# Substitutions in an antibody Fv directed at ribosomal protein uL23

The target is large ribosomal subunit protein uL23 from Candidatus Magasanikbacteria.

Target sequence: MAKVGSSVLVMPLLSEKTTLQETMGQYTFVIEDSATKVEVKKAVTALYGVKPVRVNIVRMDGKQVRFGKRMGQRANYKKAIVTLPKGKQISIHAGV

Starting Fv, with each chain numbered sequentially: VH: EVQLQQSGAELVRPGALVKLSCKASGFSILISPIHWVKQRPEQGLELIGWIFPLEGIIIYDPKFQDKASITADTSSNTAYLQLSSLTSEDTAVYYCARLYFVTLGYWGQGTTLTVSS VL: DIKMTQSPSSMSASLGESVTITCKASRDISNALSWYQQKPWKSPKTLIYYSKFLQDGVPSRFSGSGSGQDYSLTISSLESDDTATYYCLQLYKNPSTFGSGTKLELK

The predicted pose of the binder on its target:
């Protein structure tokens, strides 16, 4: 059964870099590994009331941890970069 | 199945240090922030702080800045809460919880800490 | 810090009645608010997320509403199982803060 709504959005990514992207109408979320562009678009529309014009999904390799105990950190994950219509914004600043 | 399994009850003396654990299964703590919540007997819930290893973020409520230390070990998928200079005010149940979007959707069973002279 | 003012602190109500619990934030929190139910000796359980969305497995007699600074949890057709303490939590800005709780008892 396909997931819909907020169940495909794990967490918004909030940083100084994503703040700059927001001025260009772009918002980044960590998403479920099985999430599709359509599901992400539906989830953002349902949660924020703004329909995205584009969703780009990026698959990420896990980051390596420098120094300390070991090299290499494994957790592949997906993120979605959501582009809104010109002049539209959403508030994603939870947990900043 | 998502689960958060917390370490067992602790009985400690004032001035001691304790480290509580929260082992996650069914998801990676790398990409899901883990929150720590304190509840004193017959009192409300207080956020201590949270950790988000993917972004290297650790946030504390100012009230706990000098009391608590939150860490995580992503290789064992375990978050930790260390409490120092314990007093009777630290007697409480401590919960860990997984942030999933804008809710603490999954909670550990809680660890009872008793600080007794 | 964002202060969450939760009302009432306690209440009694009869089976089948509807009750409303409110949380007021000291500033706009843009729907980044969740509601929790806690029974004695148990971990809290999510009821509502993002002010109005029902968590999976939660009965539809629970509903959330509000925006800006003012949020409400409504429990319709009260059942004995609803005896619990209810908390709101804002997740808009750090540090995230809980309301003080509402103890609901059935009479």

All structures and outcomes here are computed from models of the interface, not measured.

## Heavy Ile31Val + Tyr100Leu + Phe101Leu

Heavy Ile31 rests against target Val30 and Tyr77. In CDR-H3, Tyr100 contacts target Val10 and hydrogen-bonds to Glu32 and the Ser7 backbone. Heavy Phe101 pairs its backbone with target Val10 and lies against Pro12, Leu47 and Tyr48.

Predicted binding is stronger, and this mutant becomes the parent sequence. Heavy Val31 keeps both partners, while Leu100 retains only target Val10. Heavy Leu101 preserves the backbone bond and settles among target Leu9, Pro12 and Phe29. Elsewhere, heavy Arg98 gains a salt bridge to target Glu32, heavy Leu99 meets target Val96, and light Phe53 meets target Ala46. Smaller side chains may seat the loop better, though no substitution can be credited alone.

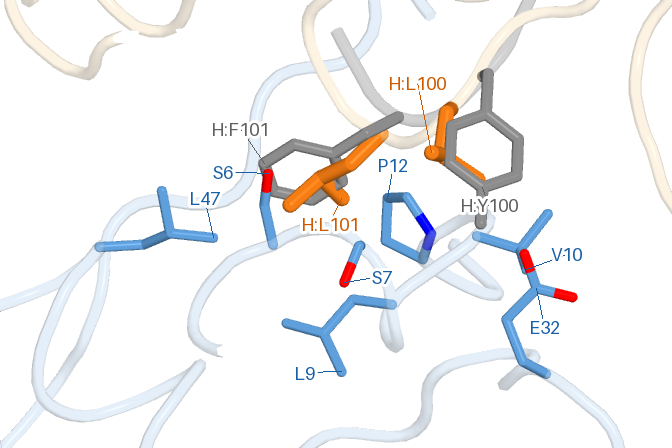
Heavy Phe101Leu and Tyr100Leu, with old side chains gray and new ones orange, beside target Ser7, Leu9, Val10, Pro12, Glu32 and Leu47 in blue. Each close-up shows one of several predicted models, with close polar atoms joined by dashes; a bond that most other predictions lack is treated as absent in the text.

## Heavy Val31Ile + light Ser30Lys

Heavy Val31 contacts target Val30 and Tyr77, and light Ser30 grazes target His93. Predicted affinity is essentially unchanged, so the parent sequence stays. Isoleucine finds the same partners as valine, and the lysine only brushes target Ser91, suggesting that neither adds useful contact.

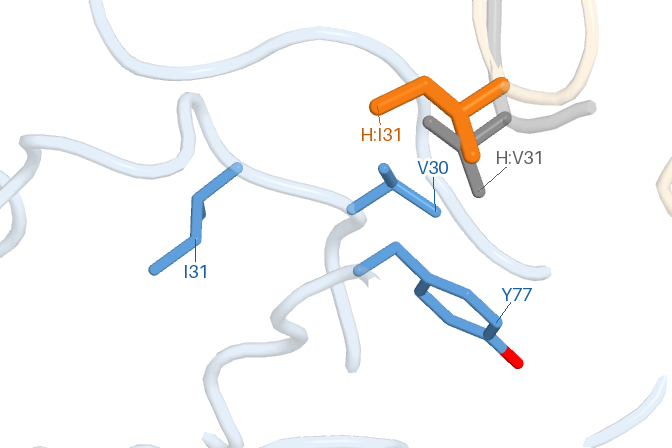
Heavy Val31Ile beside target Val30, Ile31 and Tyr77.

## Heavy Pro33Ile + light Lys93Trp + light Asn94His

Heavy Pro33 lies against target Met11. In CDR-L3, Lys93 skims target Gly95, while light Asn94 contacts that glycine and hydrogen-bonds to the target Ala94 backbone. The mutant ranks far worse and is dropped. It cannot be placed reliably on the target. All three side chains grow, so crowding is possible, but no contacts are available to confirm it.

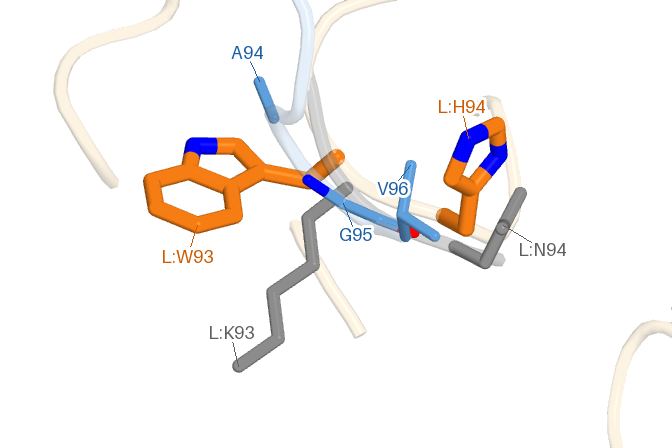
Light Asn94His and Lys93Trp near target Ala94, Gly95 and Val96.

## Heavy Val31Ile + Leu100Ile + Leu101Phe

Heavy Val31 meets target Val30 and Tyr77, and heavy Leu100 meets target Val10. Heavy Leu101 sits among target Leu9, Pro12 and Phe29, its backbone bonded to Val10. Predicted binding is much weaker, and the parent sequence is retained. The binding geometry is uncertain. Two substitutions restore starting residues, so β-branched isoleucine at heavy 100, or the combination, may distort the loop.

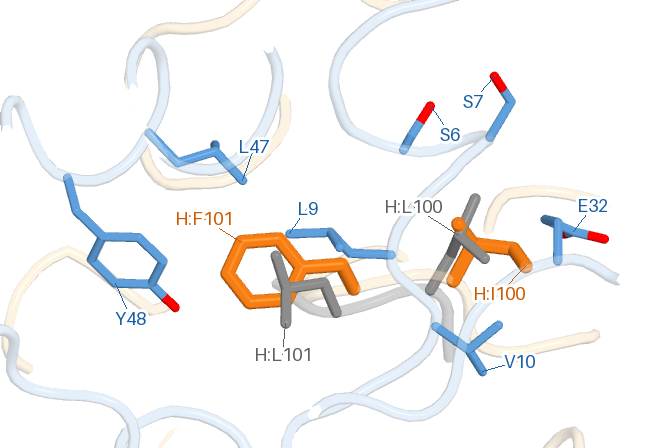
Heavy Leu101Phe and Leu100Ile with target Leu9, Val10, Glu32, Leu47 and Tyr48.

## Light Ala32Val

Light Ala32, in CDR-L1, touches target His93. With valine, predicted affinity increases, and the substitution is carried forward. The histidine contact remains, and light Tyr50 gains a hydrogen bond to the target Leu47 backbone. Two extra methyl groups probably fill the space beside the histidine more snugly and may steady the neighboring loop.

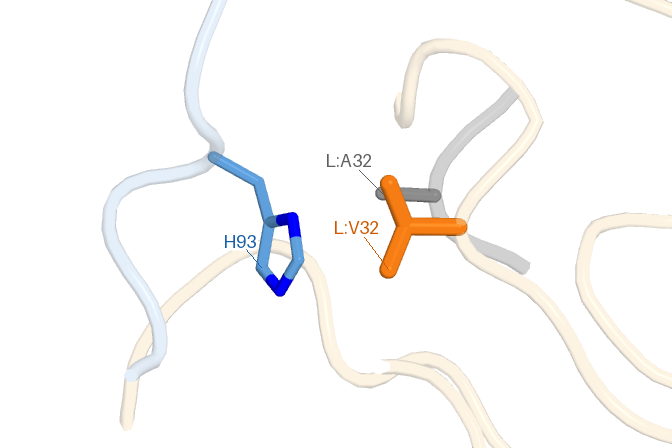
Light Ala32Val beside target His93.

## Heavy Val31Leu + Leu101Pro

Heavy Val31 adjoins target Val30 and Tyr77. Heavy Leu101 now contacts target Leu9, Met11 and Pro12, still pairing with the Val10 backbone. Predicted affinity decreases sharply, and the mutant is set aside. No dependable complex emerges. Proline lacks an amide hydrogen and restricts the backbone, so it could break that pairing, although the new leucine may also contribute.

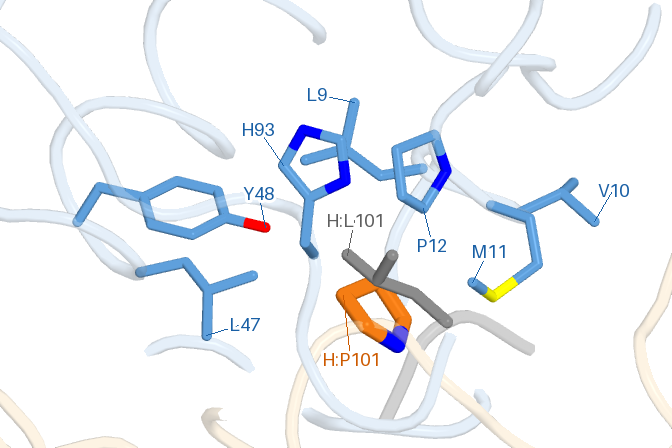
Heavy Leu101Pro with target Leu9, Val10, Met11 and Pro12.

## Heavy Phe52Leu + Arg98Glu

Heavy Phe52, in CDR-H2, covers target Met11 and Leu13, while heavy Arg98 forms the salt bridge to target Glu32. The pair ranks far worse and is discarded. The model gives no trustworthy contacts. Glutamate would replace an attractive charge pair with a repulsive one, and leucine offers less surface than the ring, so either could be responsible.

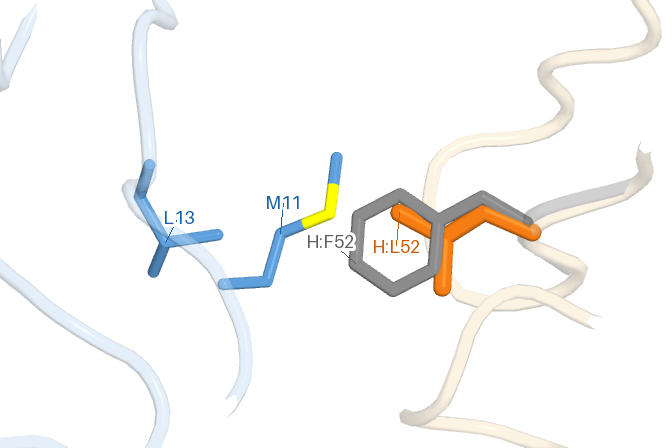
Heavy Phe52Leu, overlaid on the parent sequence's pose, with target Met11 and Leu13.

## Heavy Val31Ile + light Val32Leu

Heavy Val31 touches target Val30 and Tyr77, and light Val32 touches target His93. Predicted binding is far weaker, leaving the parent sequence in place. Both new residues keep their partners, but heavy Phe52 loses target Leu13. Light Tyr50 and Tyr92 also lose hydrogen bonds to the target backbone at Leu47 and Gly95, respectively. Since heavy Val31Ile appears harmless in an earlier pairing, the longer leucine is the likelier cause, perhaps nudging the light chain away.

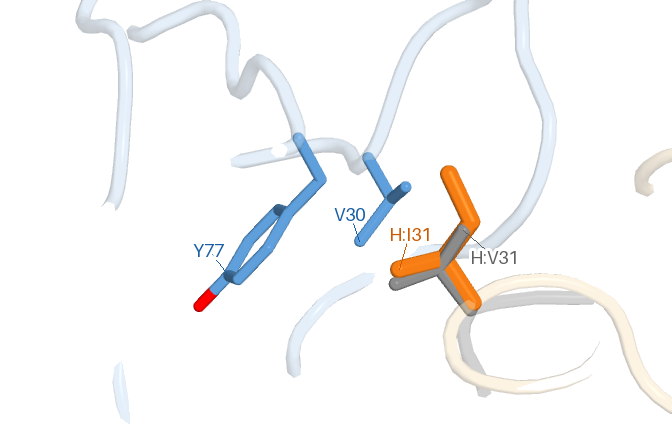
Heavy Val31Ile with target Val30 and Tyr77.

## Heavy Leu101Phe + light Val32Leu

Heavy Leu101 lies along target Leu9 to Pro12, and light Val32 rests on target His93. This mutant ranks far worse than the parent sequence, which stands. Its placement on the target is unresolved. Added bulk at both sites may hinder a close fit, but the two effects cannot be separated.

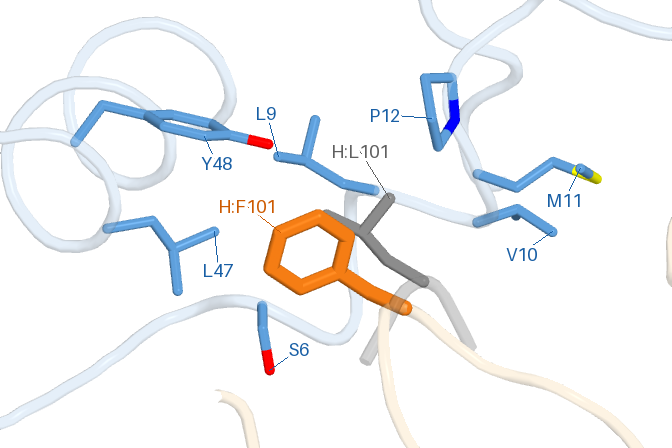
Heavy Leu101Phe near target Leu9, Val10, Met11, Pro12, Leu47 and Tyr48.

## Heavy Val31Leu + Leu100Ser

Heavy Val31 sits against target Val30 and Tyr77, whereas heavy Leu100 now only skirts target Ser6, Leu9, Val10 and Glu32. A large decrease in predicted affinity follows, and neither substitution is kept. Without a credible pose, contacts cannot explain the loss. Leucine may fit heavy 31 poorly, or serine may deprive CDR-H3 of nonpolar support.

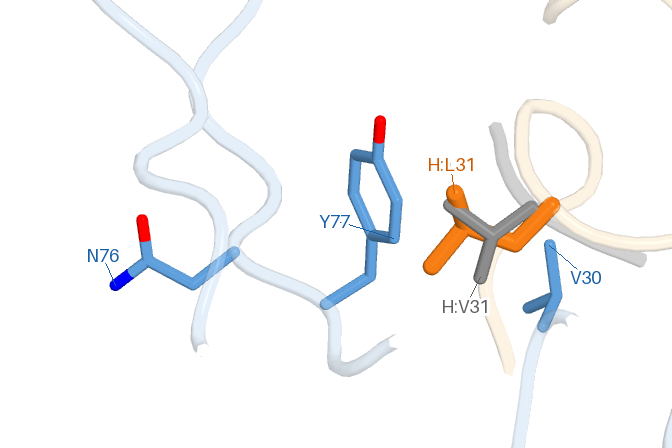
Heavy Val31Leu beside target Val30, Asn76 and Tyr77.

## Heavy Leu101Tyr + light Asp56Ala

Heavy Leu101 contacts target Leu9, Met11 and Pro12 and bonds to the Val10 backbone. Light Asp56 has glancing contact with target Lys3. Predicted binding is weaker, so the parent sequence remains.

The tyrosine makes backbone bonds with target Leu9 and Val10, contacts Leu9, Pro12, Phe29 and Leu47, and hydrogen-bonds to Tyr48. Light Tyr92, however, loses target His93. Accommodating the ring may cost contact elsewhere, or the missing aspartate charge may matter.

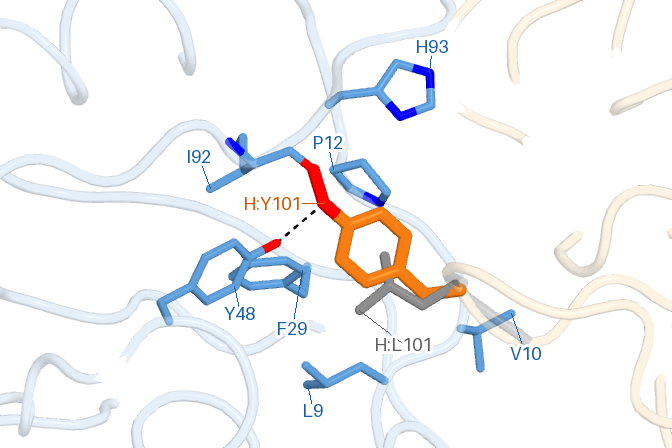
Heavy Leu101Tyr among target Leu9, Val10, Pro12, Phe29, Tyr48 and His93.

## Heavy Ser28Leu + Ser32Trp + Pro53Trp

Heavy Ser28 and Ser32 just reach target Ala75 and Val10, respectively, and heavy Pro53 has no consistent partner. The mutant ranks far worse and is not retained. No binding mode is predicted with confidence. Two tryptophans may overcrowd the loops, and losing proline may loosen CDR-H2.

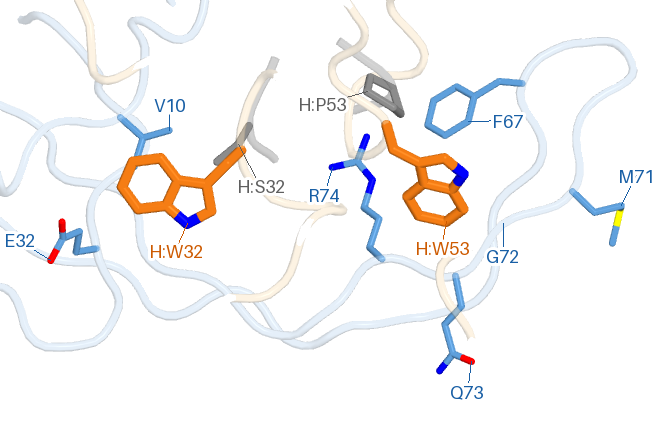
Heavy Pro53Trp and Ser32Trp with target Val10, Glu32, Phe67, Met71 and Arg74.

## Heavy Leu30Phe

Heavy Leu30, in CDR-H1, leans on target loop residues Arg74 and Ala75. Predicted binding is about the same, and the parent sequence keeps leucine. Phenylalanine contacts only the arginine, suggesting a site that tolerates a ring without rewarding it.

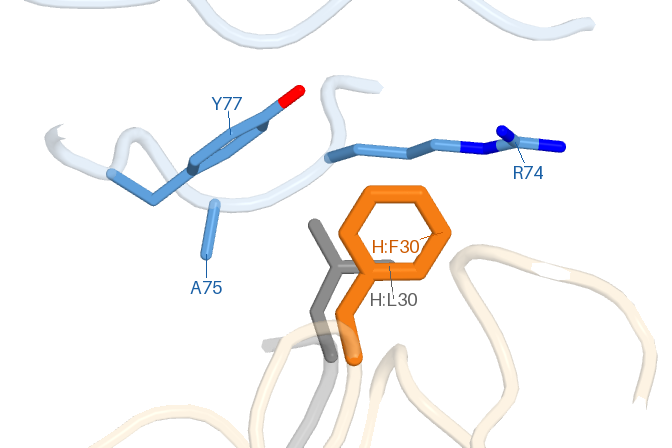
Heavy Leu30Phe near target Arg74, Ala75 and Tyr77.

## Heavy Ile57Lys + Thr103Val

Neither heavy Ile57 in CDR-H2 nor Thr103 in CDR-H3 touches the target consistently. Predicted affinity increases, and both substitutions enter the parent sequence. The pose shifts: heavy Lys57 hydrogen-bonds to the backbone of target Val96, while heavy Leu99 loses contact with that residue. Lysine's positive charge plausibly suits the target's C-terminal end. Heavy Val103 makes no lasting contact but could help indirectly.

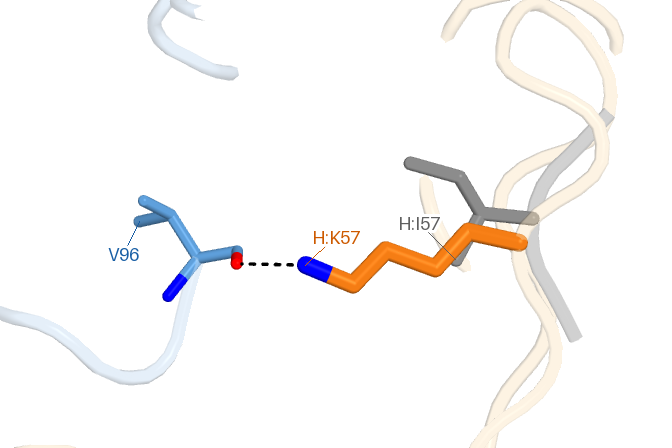
Heavy Ile57Lys beside target Val96.

## Light Ser51Ala

Light Ser51, in CDR-L2, has no regular target partner. The mutant ranks about level with the parent sequence and is not adopted. Alanine likewise stays out of contact, which probably explains the result, although heavy Leu54 picks up target Tyr77.

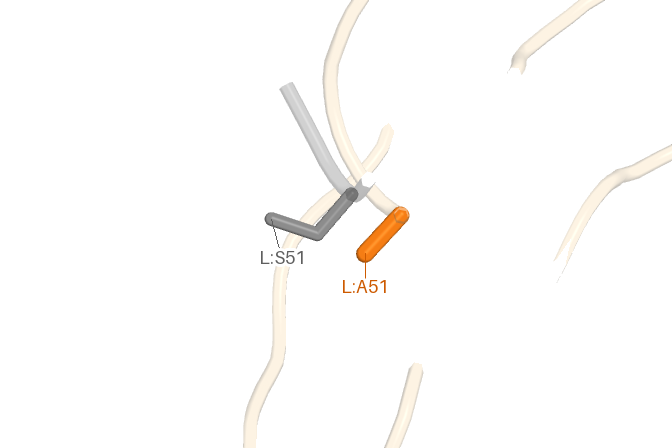
Light Ser51Ala, with no target residue near enough to show.

## Heavy Pro33Ala + Gly105Arg

Heavy Pro33 rests on target Met11, while heavy Gly105, in CDR-H3, makes no persistent contact. Predicted binding is stronger, and both substitutions are kept. Alanine still touches the methionine, and arginine finds no stable partner, so the contacts do not explain the gain.

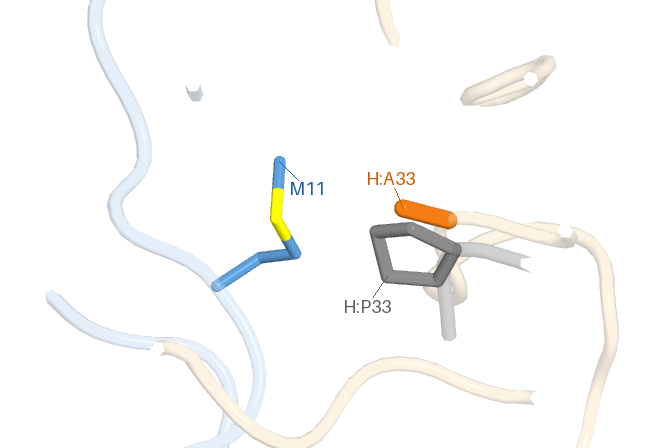
Heavy Pro33Ala beside target Met11.

## The resulting Fv

The best design carries heavy Ile31Val + Pro33Ala + Ile57Lys + Tyr100Leu + Phe101Leu + Thr103Val + Gly105Arg and light Ala32Val. It ranks far better than the starting Fv, and its interface is confidently predicted.

Final sequence: VH: EVQLQQSGAELVRPGALVKLSCKASGFSILVSAIHWVKQRPEQGLELIGWIFPLEGKIIYDPKFQDKASITADTSSNTAYLQLSSLTSEDTAVYYCARLLLVVLRYWGQGTTLTVSS VL: DIKMTQSPSSMSASLGESVTITCKASRDISNVLSWYQQKPWKSPKTLIYYSKFLQDGVPSRFSGSGSGQDYSLTISSLESDDTATYYCLQLYKNPSTFGSGTKLELK

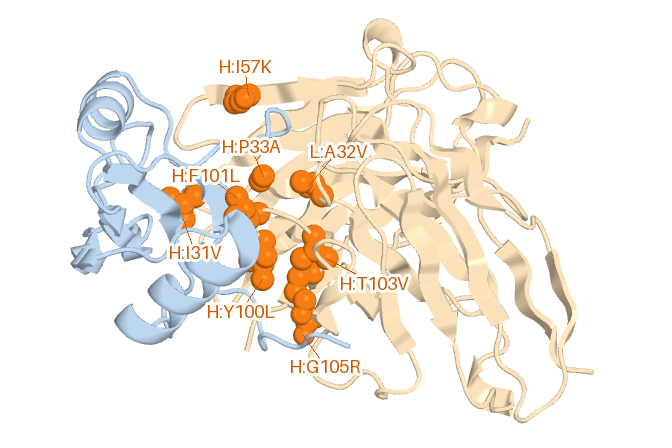
The final complex, with the target pale blue, the Fv pale orange and side chains that differ from the start as orange spheres.

## What the predictions favor

The predictions favor a nonpolar surface over target Leu9 to Leu13. Leucine at heavy 101 anchors it, pairing with the target Val10 backbone and fitting against Leu9, Pro12 and Phe29. Heavy Leu100 adjoins it, while small heavy Ala33 and aromatic Trp50 and Phe52 surround target Met11. Valine, or apparently isoleucine, at heavy 31 suits target Val30 and Tyr77.

Around this center, the favored design has positive side chains at heavy 98, for target Glu32, and heavy 57, for the target Val96 backbone. Light Tyr50 and Tyr92 add hydrogen bonds to the target backbone. Valine at light 32, against target His93, is the only gain traced to a single substitution.

The predictions disfavor mutants carrying proline or aromatic rings at heavy 101, isoleucine or serine at heavy 100, leucine at heavy 31, heavy 52 or light 32, glutamate at heavy 98, or several enlarged loop residues at once. Each appears only in combination, so these cautions are firmer for the groups than for any one member.